# A minibinder against a bacterial restriction endonuclease

Our target is a restriction endonuclease from Pseudomonadota, possibly just one domain of this DNA-cutting enzyme.

Target sequence: MPNRTQKHRQAAFHRQHYRCCYCLLPMWEKSPLELGSLELPQAVVRQLQCTAEHLVARKDGGKDIRANIAAACLRCNSGRHKRTRQLSPEQFKKHVQRRINQGRWHNFDATKLAGITSEAH

The site mixes loops and helices, with exposed hydrophobic side chains among basic ones. Facing it is a 69-residue binder with an N-terminal loop and two helices.

Starting design: MSSEELSPEDYLRVIRFYRQQVEYYAERVRRGEASEIDRRLLEAARQDLAKARRAFARSLARRARRRRR

A model of the two together, with the target as the first chain:
């Protein structure tokens, strides 16, 4: 039985048309096959797993409510929450988008992923 | 205590994030650079923003009722 956080993550995943709220690349939740037929390194596939993203982190008083939970890929979720000083969600998105524009966020050319449609889900 | 509410400041942080999402996609539409997915994401961001604003308003109303008692 999915708990409240997983229900909110799942709803966010669908509202976001399977894309991460930060890097905007497609994600998968049940199987990597949801990404389609692209040949991707396993490390990249793992980075694109959908996770629950607390916009206000739980350690900062964030709650498991719909407004506070978005869907983010594992890379972005880990990258934001492992920092000693966490960026706000809007600051972190700008950071990630800057790195994507430079080709430096995922260990893979993300432009090959940008054309993937939600039809694979 | 109310475990289902953010502080007013935290609601504003969430709203700011969703407003940024709307602005990002709306700008792409205005510049003629939006794909079909971008247009869907704009509509989703508008819905998220509206829902967050409603949740905030309800939270403020609950807080006001508690203070009158």
């Amino acid at each position: 039985m999915p708990n409240r956080t997983q229900k909110h993550r799942q709803a966010a995943f669908h509202r976001q048309h399977y894309r991460c709220c930060y890097c905007l690349l497609p994600m998968w939740e049940k199987s990597p096959l949801e990404l389609g037929s692209l040949e991707l390194p396993q490390a990249v596939v793992r980075q694109l797993q959908c996770t629950a993203e607390h916009l206000v982190a739980r350690k900062d008083g964030g709650k498991d409510i719909r407004a506070n939970i978005a869907a983010a890929c594992l890379r972005c979720n880990s990258g934001r929450h492992k920092r000693t000083r966490q960026l706000s969600p809007e600051q972190f998105k700008k950071h990630v988008q800057r790195r994507i524009n430079q080709g430096r966020w995922h260990n893979f050319d993300a432009t090959k992923l940008a054309g993937i449609t939600s039809e694979a889900h | 205590m109310s475990s289902e509410e953010l502080s007013p400041e935290d609601y504003l942080r969430v709203i700011r994030f969703y407003r940024q999402q709307v602005e990002y996609y709306a700008e792409r539409v205005r510049r003629g650079e939006a794909s079909e997915i971008d247009r869907r994401l704009l509509e989703a961001a508008r819905q998220d923003l509206a829902k967050a604003r409603r949740a905030f308003a309800r939270s403020l109303a609950r807080r006001a009722r508690r203070r009158r008692r």

Every structure and binding outcome here is a computed prediction, untested by experiment. Each trial makes one substitution in the parent sequence, meaning the best design so far, and is judged against it.

## The binder's N-terminal loop and helix 1

Trial 1 is E5D, and predicted affinity stays about the same. The binder's E5 only grazes target K63, and the shorter aspartate grazes target K63 and I65. Elsewhere, binder S3 gains a backbone hydrogen bond with target K63, while binder V14 loses its packing against target A67. We keep the parent sequence.

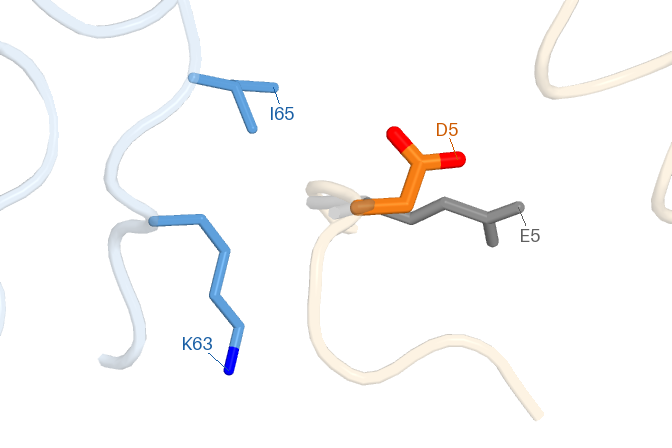
E5D beside target K63 and I65, with the old side chain gray, the new one orange and target residues blue. Only one of the repeated predictions is pictured each time, with dashes for its possible hydrogen bonds; a bond that most other predictions lack is treated as absent in the text.

With F17V in trial 2, computed binding goes down sharply. The binder's F17, on helix 1, nestles among target C21, Y22, L55, P89 and E90. With valine, the model cannot place the binder reliably, so we have no new contacts to read. A small, branched side chain probably cannot fill the space the ring covers.

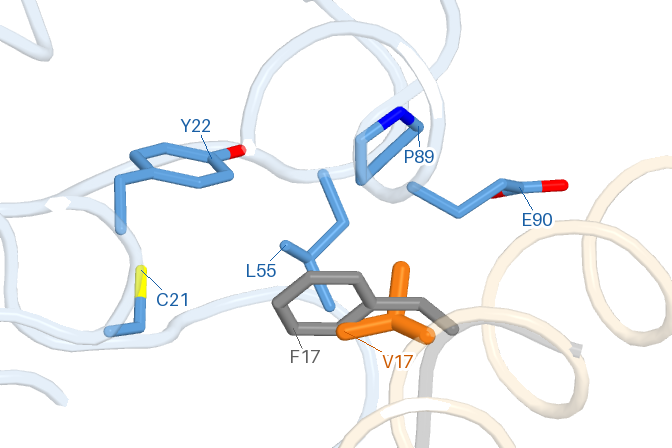
F17V with target C21, Y22, L55, P89 and E90.

## Helix 2 and the stretch around target R15

Trial 3, D48Y, is predicted to be severely damaging. The binder's D48 forms a salt bridge with target R15, and the tyrosine variant yields no trustworthy complex. Tyrosine both removes the negative charge and adds a bulky ring, and this trial cannot separate the two effects.

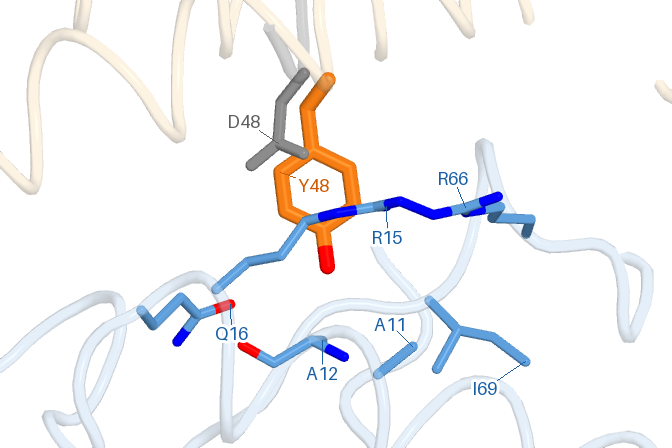
D48Y with nearby target residues, including R15, Q16 and R66.

In trial 4 we have L41D, and predicted affinity decreases. The binder's leucine rests against target Q16 and H17, whereas aspartate only brushes target H17 and R19. Binder I37 also loses its packing on target R19. The likely cost is trading a nonpolar surface for a short, charged group that prefers water and finds no salt bridge here.

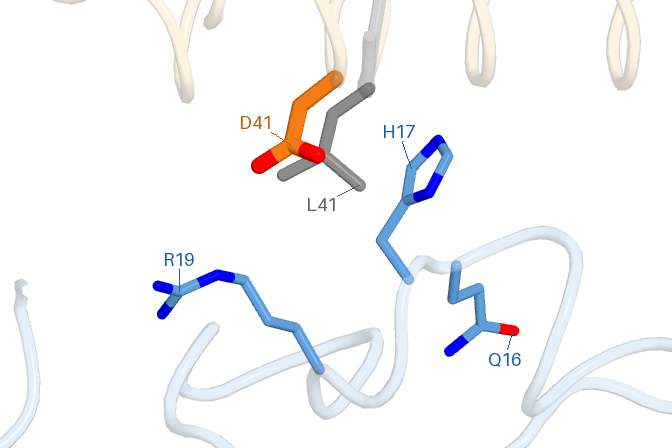
L41D with target Q16, H17 and R19.

I37Y, in trial 5, is also expected to hurt. The binder's isoleucine lies against target R19. Tyrosine packs against both H17 and R19 of the target, and hydrogen bonds to R19 and the backbone of H17. Binder D48 adds packing on target R15 as well. These contacts do not explain the decline, a reminder that a busier interface need not be a better one.

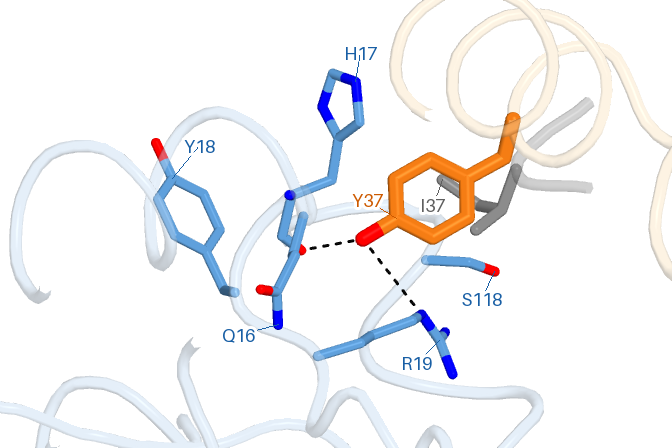
I37Y with nearby target residues, including H17, Y18 and R19.

Trial 6 makes A44I, and computed binding goes down steeply. The binder's alanine hardly reaches target R15; isoleucine presses against it, while binder I37 loses its packing on target R19. Perhaps the larger side chain crowds the arginine that pairs with binder D48, or nudges helix 2 out of position.

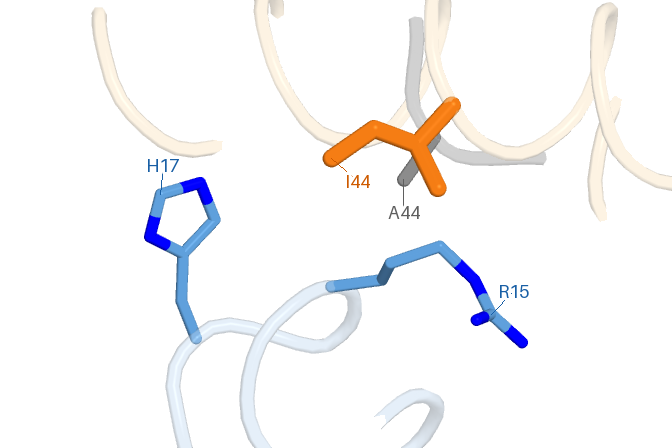
A44I with target R15 and H17.

## The binder's N-terminal region and target V56 to N68

For L6Q, trial 7, predicted affinity decreases greatly. The binder's L6 tucks against target G62, K63, I65 and N68. Glutamine still lies against I65 and N68 and hydrogen bonds to the K63 backbone, but no longer packs on G62 or K63. Binder V14 loses its packing on target A67, and binder Q21 its hydrogen bond to the target C21 backbone. Leucine seems to be a hydrophobic anchor that a polar amide cannot replace.

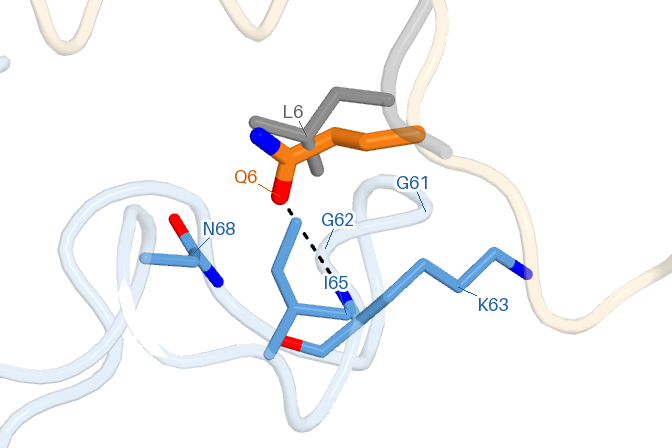
L6Q with target G61, G62, K63, I65 and N68.

D10G, in trial 8, is predicted to be advantageous. The binder's D10, early in helix 1, sits against target V56. Glycine scarcely touches that valine, and binder V14 loses its packing on target A67. Why would less contact help? Possibly a carboxylate is costly to hold against a nonpolar side chain, and removing it lifts that cost. D10G joins the parent sequence.

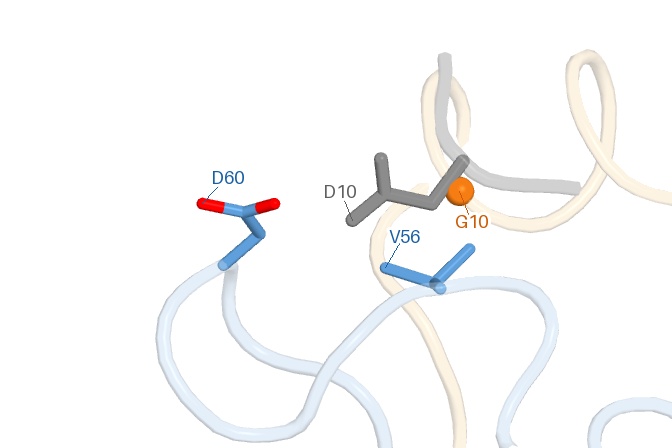
D10G with target V56 and D60.

Trial 9, E4S, is predicted to be tolerated, with no clear gain. In the starting design, binder E4 forms a salt bridge with target R4, but in the current parent sequence it only skims target R4, D64 and I65. Serine skims just I65, so there appears to be little to lose. E4 stays.

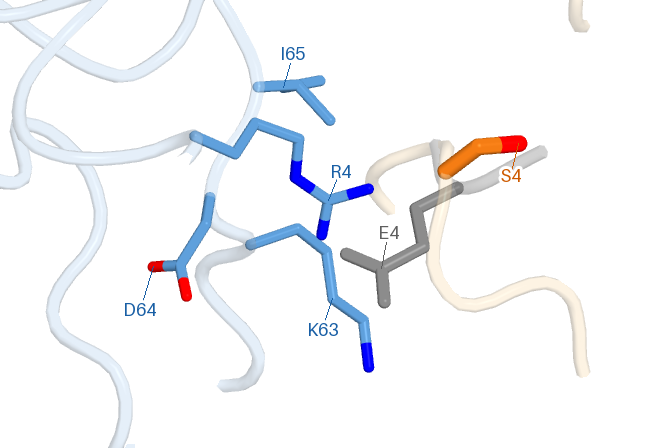
E4S with target R4, K63, D64 and I65.

Trial 10 is V14Y, which is expected to hurt badly. The binder's V14, on helix 1, packs against target L55, and with tyrosine no dependable binding arrangement emerges. Valine suits a close hydrophobic contact; the much larger ring probably has no room.

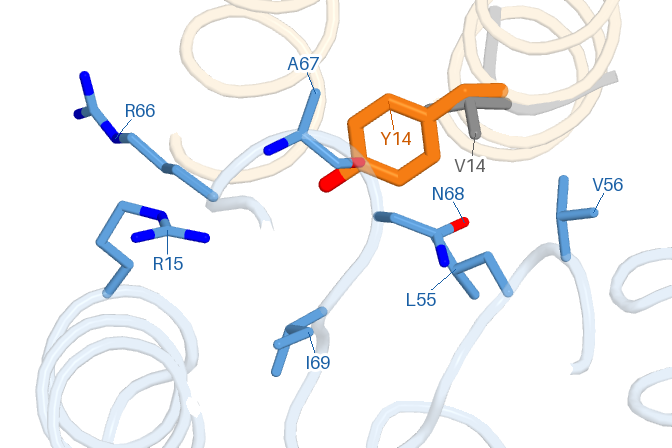
V14Y laid onto the earlier design's pose, with target residues including L55, V56 and A67.

With E4G in trial 11, computed binding holds roughly level. The binder glutamate's glancing contacts with target R4, D64 and I65 give way to equally light ones with target K63 and I65. Since serine and glycine both serve, this side chain seems to contribute little. The parent sequence is unchanged.

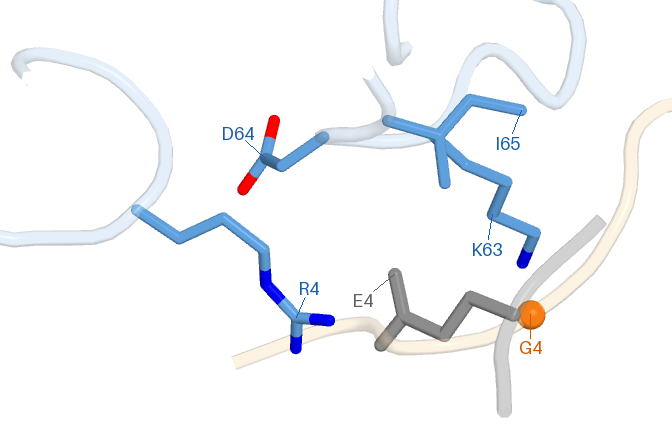
E4G with target R4, K63, D64 and I65.

## Both helices and target R15 to L24

Trial 12, L41F, leaves predicted affinity much as it is. In this parent sequence, binder L41 makes only slight contact with target Q16. Phenylalanine packs against target R19, C20, C21 and L24, and binder R13 gains packing on target V56. Taken with L41D, this suggests that the position prefers a nonpolar side chain, without rewarding extra size. We keep leucine.

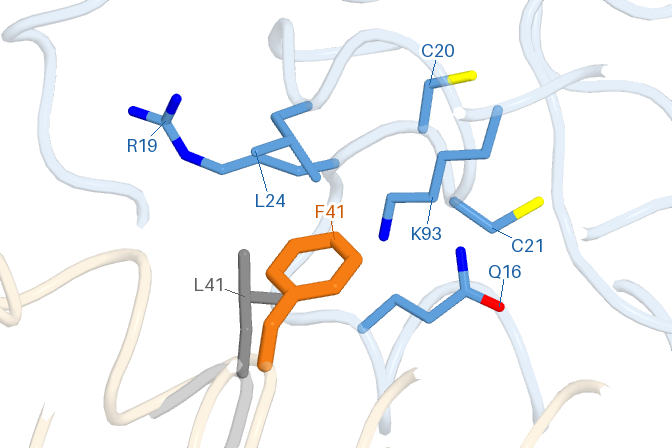
L41F with nearby target residues, including Q16, R19, C20, C21 and L24.

Y25W, in trial 13, is predicted to be tolerated but brings no advantage. The binder's Y25, on helix 1, now lightly touches target L24 and K93. Tryptophan settles against L24, while binder I37 loses its packing on target R19. The changes may offset each other, or neither may matter much. Tyrosine remains.

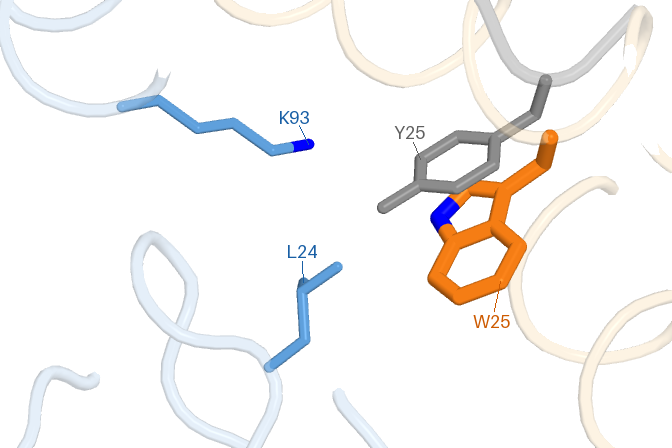
Y25W with target L24 and K93.

In trial 14, D48N, computed binding goes down by a wide margin. The binder's aspartate packs against target R15 and forms a salt bridge with it; asparagine offers only a hydrogen bond. Binder Q21 also loses its hydrogen bond to target K93. Asparagine is nearly the same size as aspartate, so this points to the negative charge itself, which tyrosine also lacks.

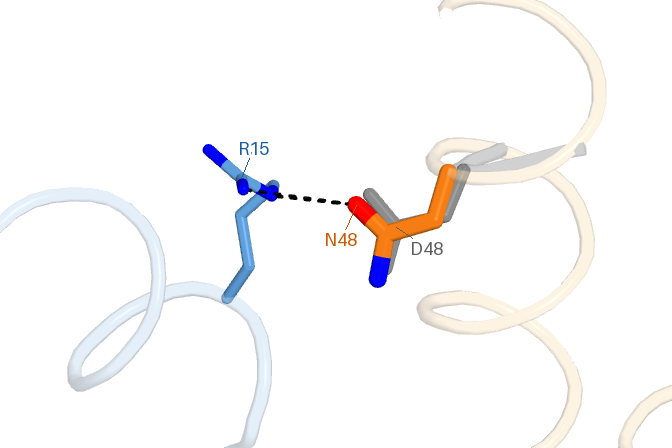
D48N with target R15.

## The margins of the interface

Trial 15 reverses a charge with R13E, and predicted affinity increases. The binder's R13, on helix 1, just reaches target V56 and D60, while glutamate just reaches target V56, S88 and P89. Such faint contacts do not account for the gain. One possibility is that less positive charge on the binder suits this largely basic site. R13E is carried forward alongside D10G.

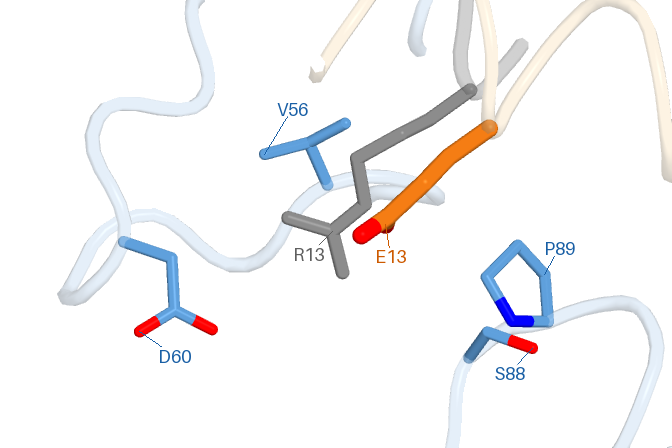
R13E with target V56, D60, S88 and P89.

R40K, in trial 16, makes no appreciable difference to computed binding. Arginine and lysine at this binder position on helix 2 both lie against target H17. Each is long and positively charged, so the specific head group seems unimportant. We keep arginine.

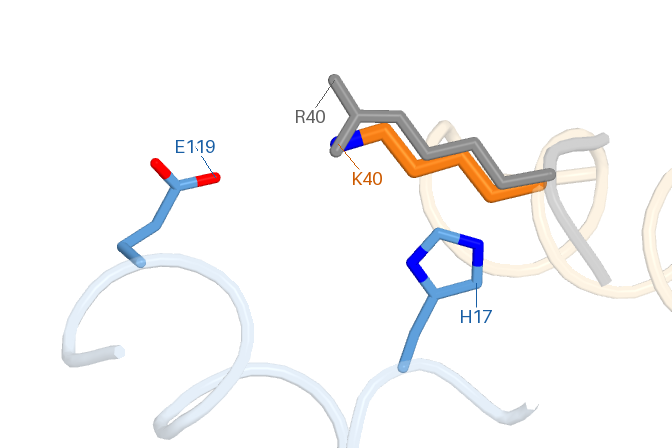
R40K with target H17 and E119.

Trial 17 is K51H, and it is expected to help. The binder's K51, on helix 2, holds a positive charge close to target R15 and R66. Histidine, mostly uncharged at neutral pH, packs against target R66 and A67 instead. Relief of repulsion and the ring's packing may both contribute. K51H enters the parent sequence.

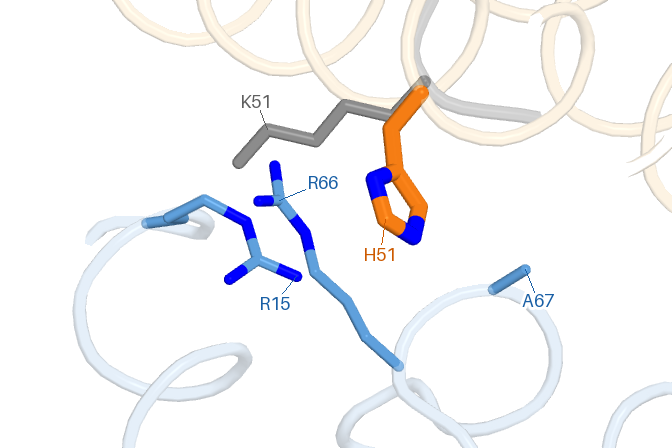
K51H with target R15, R66 and A67.

## The complex as a whole

The best design combines D10G, R13E and K51H. Its predicted binding is far better than that of the starting design, and its interface is modelled with confidence.

Final design: MSSEELSPEGYLEVIRFYRQQVEYYAERVRRGEASEIDRRLLEAARQDLAHARRAFARSLARRARRRRR

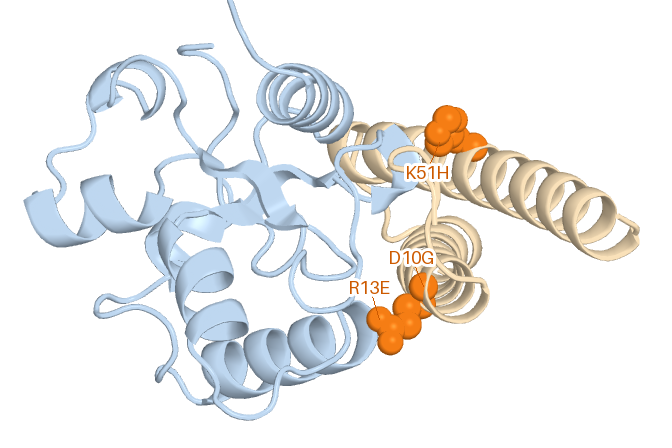
The whole final complex, with the target pale blue, the binder pale orange and the side chains that differ from the start as orange spheres.

So what does this target want? The predictions favor three hydrophobic anchors on the binder: leucine at position 6 against target G62, K63, I65 and N68; compact valine at 14 against target L55; and phenylalanine at 17 among target C21, Y22, L55, P89 and K93. They also favor a negative charge at binder position 48, paired with target R15. Binder Y18, Q20 and Q21 contact target L55, E90 and K93 respectively, although no trial tests them.

Along the binder's helix 2, the predictions favor isoleucine over tyrosine at 37, a nonpolar residue at 41, small alanine at 44 and histidine over lysine at 51. On helix 1, they prefer glycine to aspartate at 10 and glutamate to arginine at 13. Binder positions 4, 5, 25 and 40 accept the alternatives tried.

The predictions argue against shrinking binder F17, making L6 polar, neutralizing D48, adding bulk at 14 or 44, and placing aspartate at 41. They also suggest keeping positive charge away from the target's R15 and R66.